The target was the DinB-like domain-containing protein from Nonlabens.

Target sequence: MIERLKNQLNEIESFIHKGDIHKEKISQKGTYWHIDHSLKVLEGIPEVLKNSNPQDYKPKFSFIKFMIMNTGYMPRGKGRAPKQVIPEGELSKKELLLKFEKVKTNIESLKTLEKDKTFKHPLFGWLNLNDTVKFMGIHTHHHIKIIRDILK

Starting binder sequence: SLEDAEEFIEIIEKFAEENFPDEDDPEFLEEFKENLIEAAEELDKYKDDPEINEMIKLIIEQAKEGGKKGIEILIELVVELAEENSDDDFEFF

A model of the two together, with the target as the first chain:
Amino acid sequence: MIERLKNQLNEIESFIHKGDIHKEKISQKGTYWHIDHSLKVLEGIPEVLKNSNPQDYKPKFSFIKFMIMNTGYMPRGKGRAPKQVIPEGELSKKELLLKFEKVKTNIESLKTLEKDKTFKHPLFGWLNLNDTVKFMGIHTHHHIKIIRDILK
Amino acid sequence: SLEDAEEFIEIIEKFAEENFPDEDDPEFLEEFKENLIEAAEELDKYKDDPEINEMIKLIIEQAKEGGKKGIEILIELVVELAEENSDDDFEFF
Repeated sequence: MIERLKNQLNEIESFIHKGDIHKEKISQKGTYWHIDHSLKVLEGIPEVLKNSNPQDYKPKFSFIKFMIMNTGYMPRGKGRAPKQVIPEGELSKKELLLKFEKVKTNIESLKTLEKDKTFKHPLFGWLNLNDTVKFMGIHTHHHIKIIRDILK
Repeated sequence: SLEDAEEFIEIIEKFAEENFPDEDDPEFLEEFKENLIEAAEELDKYKDDPEINEMIKLIIEQAKEGGKKGIEILIELVVELAEENSDDDFEFF
């Protein structure tokens, strides 16, 4: 689980070095937007998990959770992300590299968390630690695919 | 039915492999297949739920008619409906 996130972060680092590239046919956002959005999510979810109360974990069956978690497919170009993970203003290579290094270090903290730490996803409901890390991988992969398509 | 469940799981497995084309790690593929078997067993707990059974049949029908694209369209519609009925912002768009 965490090893996949590390590999994804290494690929994100390589994308940072290619500059902010835009291809409106693929996405209305440039590559730096997708990178920063991914890094904000990877930074934010571990903090929510660390501060979570396991007693709040009240999962319900969700067909959308089942499909996304077992296919790894997320739709493109729908809705808006929470304000906390929306990139703001112009993003520099230097700023993204600093955020990348912070996130890469902080991902290791997931190894020390209790298995019943929890994260409430707006579509999936309550996730335990393992499902949350799986979602982090699926979400990051979704944006990596968009970045790859922009850079083709 | 058991036949429908088996067909559904095969469709999900094939679709997932196409979404993870960069995953050459045999340990990842083995873990994924084990998790999918557990997911199928979890679905069996809901075999009497007509809403879940209808969705399974719909996925099978879309896979037969449109292949990968049919399944993508169905997931997109389900996500759109969930977004319309939610007060929370969504993070994967």

All structures and effects on binding described here were computed, and none was measured in a laboratory.

## Candidate 1: position 46

Histidine went in place of Tyr46, a residue of the binder's second helix that rested against the target's Phe61. Predicted affinity held steady, and the starting design remained the reference. His46 kept the contact with Phe61, suggesting that either flat ring could serve there.

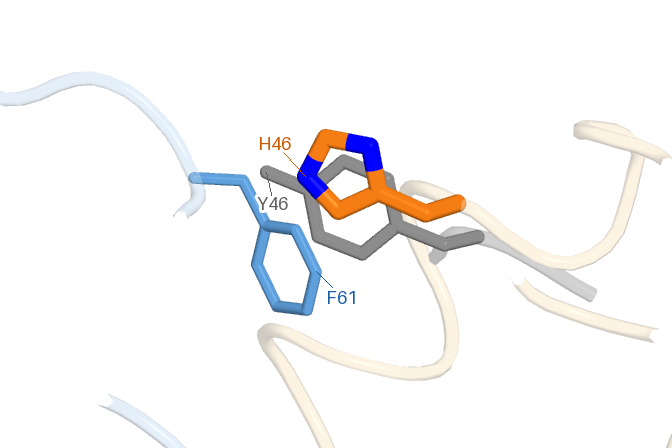
Histidine in place of Tyr46 beside the target's Phe61, with the old side chain gray, the new one orange and target residues blue. The close-ups each come from a single predicted structure, whose polar contacts are dashed; the text goes by what most predictions agree on, which may be fewer bonds.

## Candidate 2: positions 12, 90 and 91

This candidate had tyrosine in place of Ile12, tryptophan in place of Phe90 and asparagine in place of Glu91. Ile12, in the first helix, touched the target's Met67, Asn70 and Thr71. In the binder's tail, Phe90 met the target's Leu123 and Glu91 its Pro82, while their backbones hydrogen-bonded to its Ala81 and His37, respectively.

The predicted outcome was looser binding than the reference. No reliable pose emerged, so crowding by the larger rings was only a possibility.

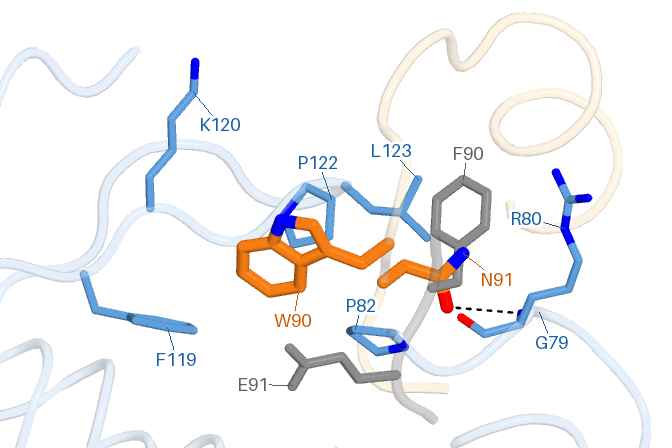
Asparagine in place of Glu91 and tryptophan in place of Phe90, near the target's Arg80, Pro82, Pro122 and Leu123.

## Candidate 3: positions 12, 91 and 92

Valine went in place of Ile12, serine in place of Glu91 and tyrosine in place of Phe92. Ile12 lay on the target's Met67, Asn70 and Thr71, Glu91 met its His37 and Pro82, and Phe92 its Phe135.

In the model, these replacements appeared to leave the binder worse at binding. Its placement was uncertain, and no single replacement could be blamed.

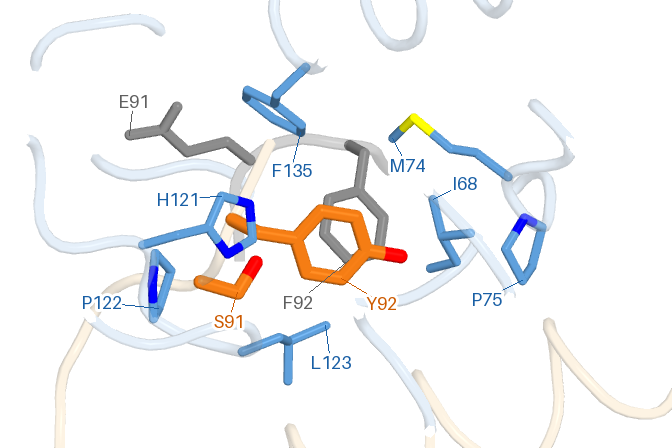
Tyrosine in place of Phe92 and serine in place of Glu91, laid onto the earlier pose near the target's Met74, His121, Leu123 and Phe135.

## Candidate 4: positions 23, 72 and 75

The replacements were arginine in place of Glu23, glutamine in place of Glu72 and valine in place of Ile75. Glu23, in a loop, formed a salt bridge with the target's Arg4. In the fourth helix, Glu72 touched the target's Tyr73, and Ile75 its Met67, Tyr73 and Pro75.

This variant was predicted to bind less well and had no dependable pose. Charge repulsion near Arg4 or thinner packing from valine could have contributed.

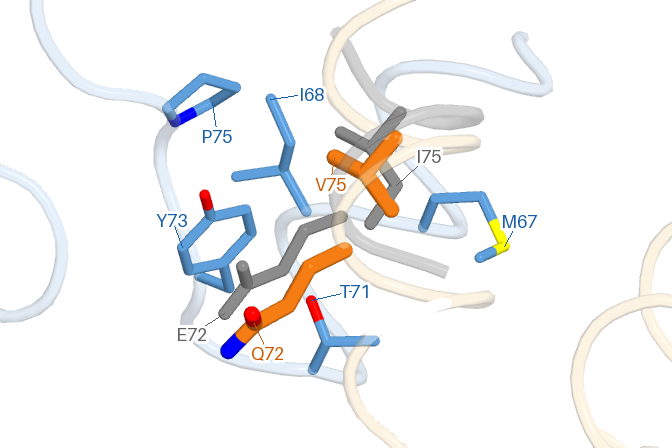
Valine in place of Ile75 and glutamine in place of Glu72, by the target's Met67, Tyr73 and Pro75.

## Candidate 5: positions 15, 52 and 93

Glutamine went in place of Phe15, phenylalanine in place of Ile52 and isoleucine in place of Phe93. Phe15 covered the target's Thr71 and Tyr73, Ile52 in the third helix met its Phe61, and the terminal Phe93 touched its Pro75.

Computed affinity fell. The complex was too uncertain to show why, though polar glutamine may have been a poor substitute for a ring against Tyr73.

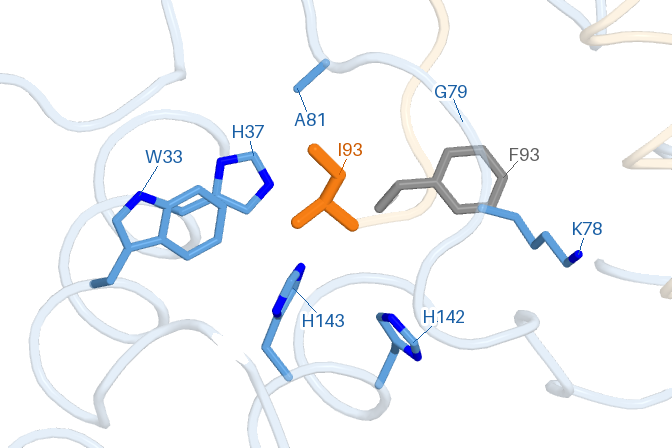
Isoleucine in place of Phe93, with the target's Trp33, His37, Gly79 and His142.

## Candidate 6: positions 23 and 46

Aspartate in place of Glu23 was paired with histidine in place of Tyr46. The old residues contacted the target's Arg4 and Phe61, respectively.

The prediction was for tighter binding, and this candidate became the reference, with both replacements carried forward. His46 stayed on Phe61, now joined by the binder's Glu42, while the shorter Asp23 made no lasting target contact. Since histidine alone had been neutral, the gain probably came from aspartate or the pairing. The contacts did not explain it, but the salt bridge to Arg4 appeared dispensable.

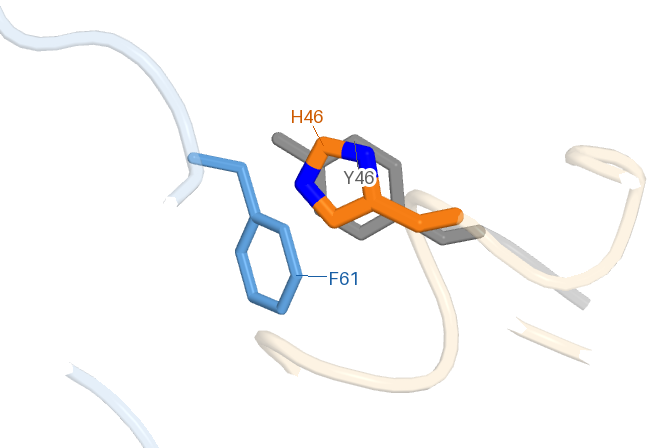
Histidine in place of Tyr46 against the target's Phe61.

## Candidate 7: position 90

Aspartate went in place of Phe90, which in the new reference lay against the target's Pro122 and Leu123. The replacement appeared to weaken binding in the model, and it was dropped.

Asp90 only grazed the target's Pro82 and Pro122. A short, charged side chain probably could not cover this nonpolar patch as the ring had.

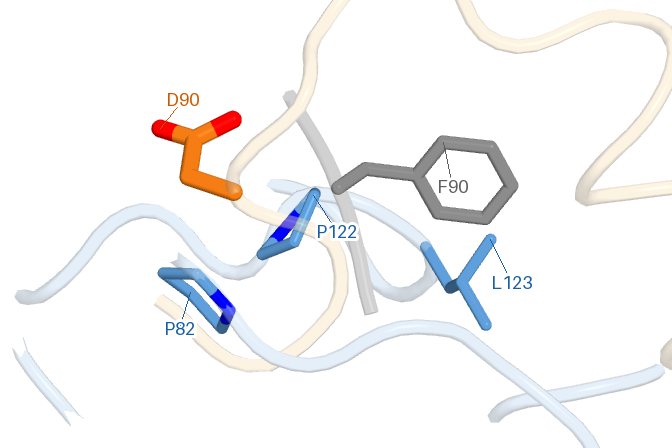
Aspartate in place of Phe90, near the target's Pro82, Pro122 and Leu123.

## Candidate 8: positions 12 and 15

The first helix received glutamine in place of Ile12 and valine in place of Phe15. Between them, the old residues covered the target's Met67, Asn70, Thr71 and Tyr73.

This variant was predicted to bind far worse, with no trustworthy pose. Making one side chain polar and shrinking its neighbor plausibly stripped hydrophobic cover from this stretch, though their effects could not be separated.

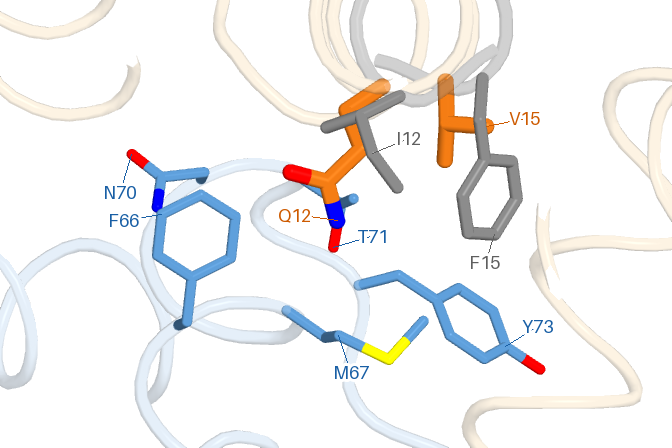
Glutamine in place of Ile12 and valine in place of Phe15, facing the target's Met67, Asn70, Thr71 and Tyr73.

## Candidate 9: positions 31, 91 and 93

Methionine went in place of Glu31, lysine in place of Glu91 and tryptophan in place of Phe93. Glu31, in the second helix, touched the target's Met1. Glu91 met the target's Ala81 and made a backbone hydrogen bond with its Arg80, while Phe93 sat among its Ile45, Pro82, Val85, Phe119 and Phe135.

Predicted affinity declined. Met31 still touched Met1, but Lys91 lost the backbone bond and merely brushed the target. Trp93 shifted to the target's Met74, Phe135 and His139. The rearranged tail may have fitted less well.

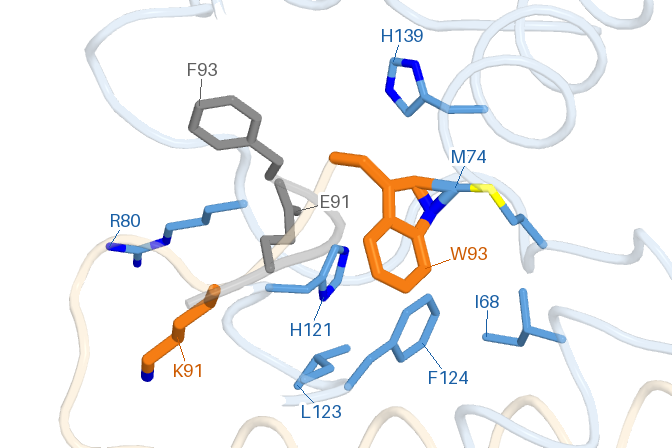
Tryptophan in place of Phe93 and lysine in place of Glu91, with the old binder laid onto the new pose, near the target's Met74, Arg80 and His139.

## Candidate 10: position 92

The sole replacement was tyrosine in place of Phe92, whose ring nestled among the target's Ile68, Met74, His121, Leu123 and Phe135. The computed outcome was much looser binding than the reference.

The model could not place this binder with confidence. Tyrosine adds only a hydroxyl, which may have been too bulky or lacked a hydrogen-bonding partner in these mostly nonpolar surroundings. The same replacement could also have contributed to candidate 3's result.

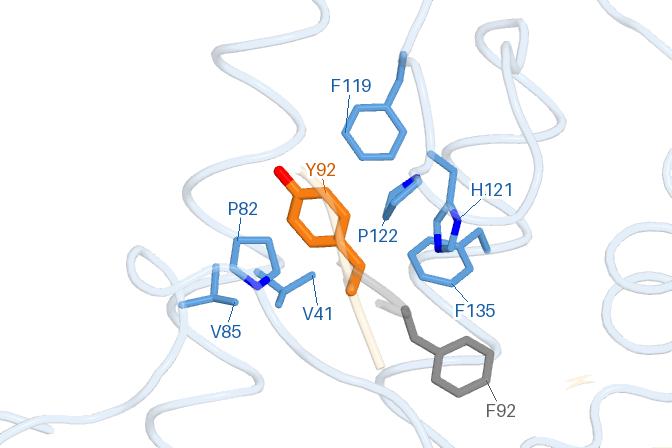
Tyrosine in place of Phe92, with the target's Val41, Phe119, His121 and Phe135.

## Candidate 11: positions 90, 92 and 93

The tail took aspartate in place of Phe90, tyrosine in place of Phe92 and methionine in place of Phe93. The old rings spanned a target surface that included Pro122, Leu123, Met74, Phe119 and Phe135.

In the model, the binder appeared far worse at binding, and its pose was unresolved. Asp90 and Tyr92 had each been unfavorable alone, so the result said little about methionine.

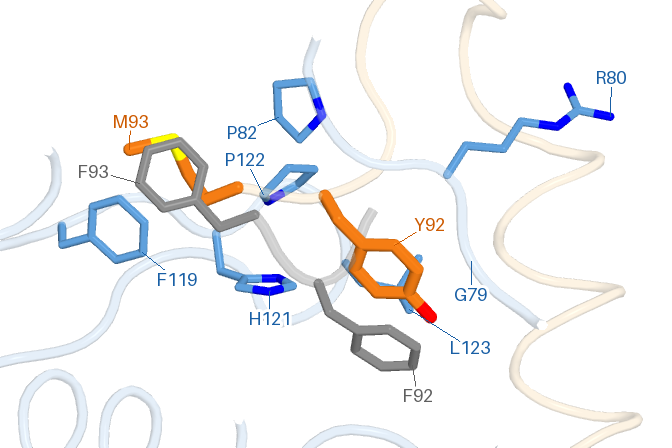
Tyrosine in place of Phe92 and methionine in place of Phe93, near the target's Pro82, Phe119, His121 and Leu123.

## Candidate 12: positions 16, 27 and 31

Valine went in place of Ala16, and arginine in place of both Glu27 and Glu31. Ala16, in the first helix, touched the target's Thr71. Glu27 skimmed the target's Arg4 and Asn7, and Glu31 met its Met1.

This variant was expected to bind more weakly. Val16 kept the Thr71 contact, but neither arginine engaged the target steadily. Positive charge near Arg4 may have been unwelcome, or branched valine may have strained the helix.

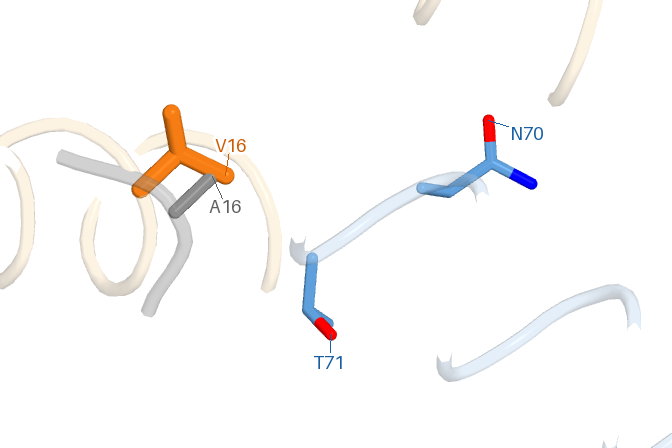
Valine in place of Ala16, beside the target's Asn70 and Thr71.

## Candidate 13: positions 35, 75 and 93

This candidate had aspartate in place of Asn35 and methionine in place of both Ile75 and Phe93. Asn35, in the second helix, had no stable target contact. Ile75 touched the target's Met67, Tyr73 and Pro75, and Phe93 a nonpolar cluster including its Val85, Phe119 and Phe135.

Predicted affinity rose, and all three replacements entered the reference. Asp35 formed a salt bridge with the target's Lys134. Met75 kept Met67 and Tyr73 and exchanged Pro75 for Ile68, while Met93 moved to the target's Gly79. The new charge pair and methionine's flexible reach were plausible benefits, but neither was tested alone.

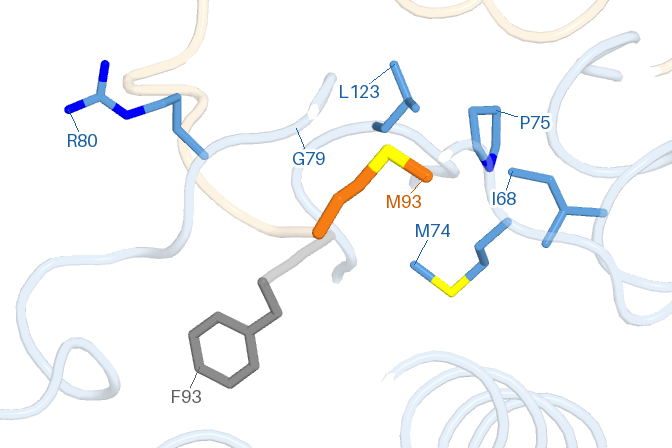
Methionine in place of Phe93, with the old binder laid onto the new pose, near the target's Met74, Pro75, Gly79 and Arg80.

## Candidate 14: position 8

Leucine went in place of Phe8, which lay in the first helix against the target's Phe63, Phe66 and Met67. The modelled outcome was tighter binding, and this candidate became the reference.

Leu8 retained Phe63 and Met67, while the binder's Ile12 picked up Phe66. The smaller, still hydrophobic side chain may have let the helix settle more comfortably.

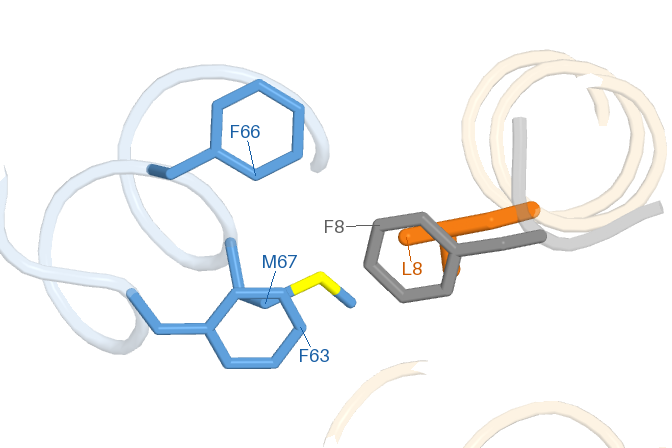
Leucine in place of Phe8, against the target's Phe63, Phe66 and Met67.

## Candidate 15: position 16

Serine went in place of Ala16, which touched the target's Thr71. The model indicated that this left the binder worse at binding, so alanine stayed.

Ser16 still touched Thr71, and the binder's Asn19 regained a backbone hydrogen bond to the target's His141, so the contacts did not account for the decline. Serine, like the valine tried earlier, generally favors a helix less than alanine does.

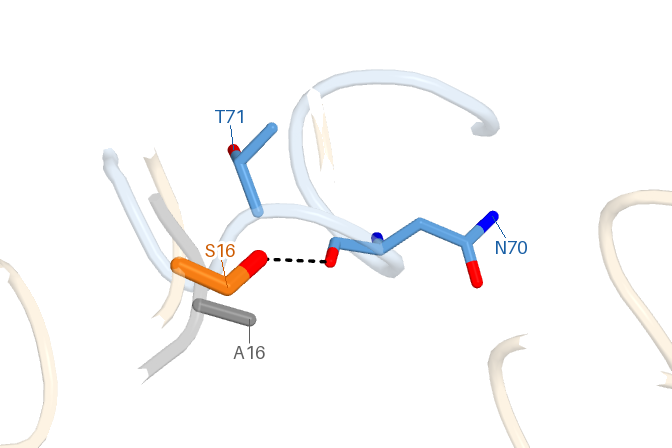
Serine in place of Ala16, next to the target's Asn70 and Thr71.

## Candidate 16: positions 18, 35 and 42

Leucine went in place of Glu18, asparagine in place of Asp35 and arginine in place of Glu42. Glu18, in the first helix, grazed the target's His141. Asp35 paired with the target's Lys134, and Glu42 lay on its Phe61 and Phe66.

This variant was predicted to bind much worse. Leu18 and Asn35 had no persistent target contacts, and Arg42 scarcely reached Phe61. The result fitted a useful role for the lost salt bridge, although the other replacements may have shared the cost.

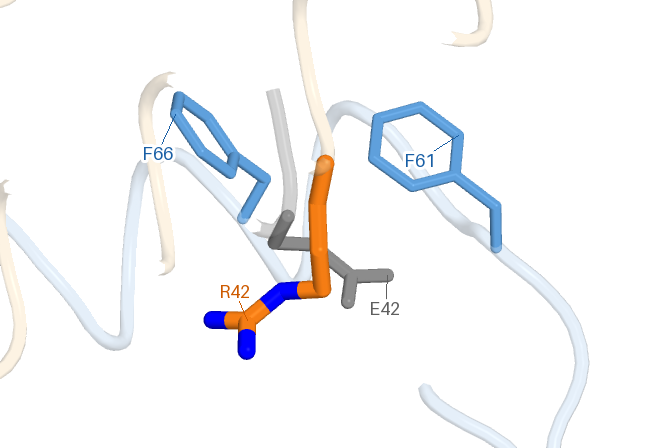
Arginine in place of Glu42, near the target's Phe61 and Phe66.

## What the predictions favored

Candidate 14 was the best overall, with a confidently modelled interface and far better predicted binding than the start. It carried Leu8, Asp23, Asp35, His46, Met75 and Met93.

Final binder sequence: SLEDAEELIEIIEKFAEENFPDDDDPEFLEEFKEDLIEAAEELDKHKDDPEINEMIKLIIEQAKEGGKKGIEILMELVVELAEENSDDDFEFM

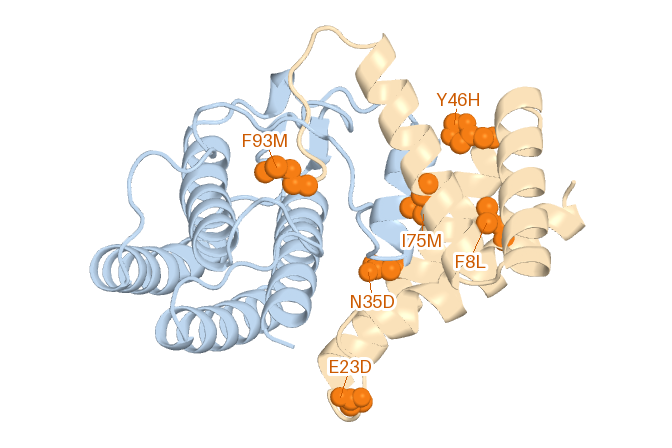
The final complex, with the target pale blue, the binder pale orange and side chains that differ from the start as orange spheres.

The predictions favored hydrophobic cover over the target's Phe61, Phe63, Ile64, Phe66, Met67, Thr71 and Tyr73. The binder's Leu8, Ile12, Phe15, Ala16 and Met75 supplied much of it, supported by Ile52, Met55, Ile59 and Val79. Leucine was preferred to phenylalanine at position 8 and alanine to serine at 16, while either ring tried served at 46. An acid at 35, facing the target's Lys134, appeared useful, though it was never tested alone.

In the binder's tail, the predictions favored phenylalanine at 90, against the target's Pro122 and Leu123, and at 92. The tail's contacts varied between models, and Phe92 had no steady partner in the final one, so its placement remained uncertain.

The clearest replacements to avoid were aspartate at 90, tyrosine at 92 and serine at 16. Evidence from combined replacements also argued against disturbing Ile12 and Phe15, or putting positive charges in place of the binder's acids at 23, 27, 31, 42 and 91.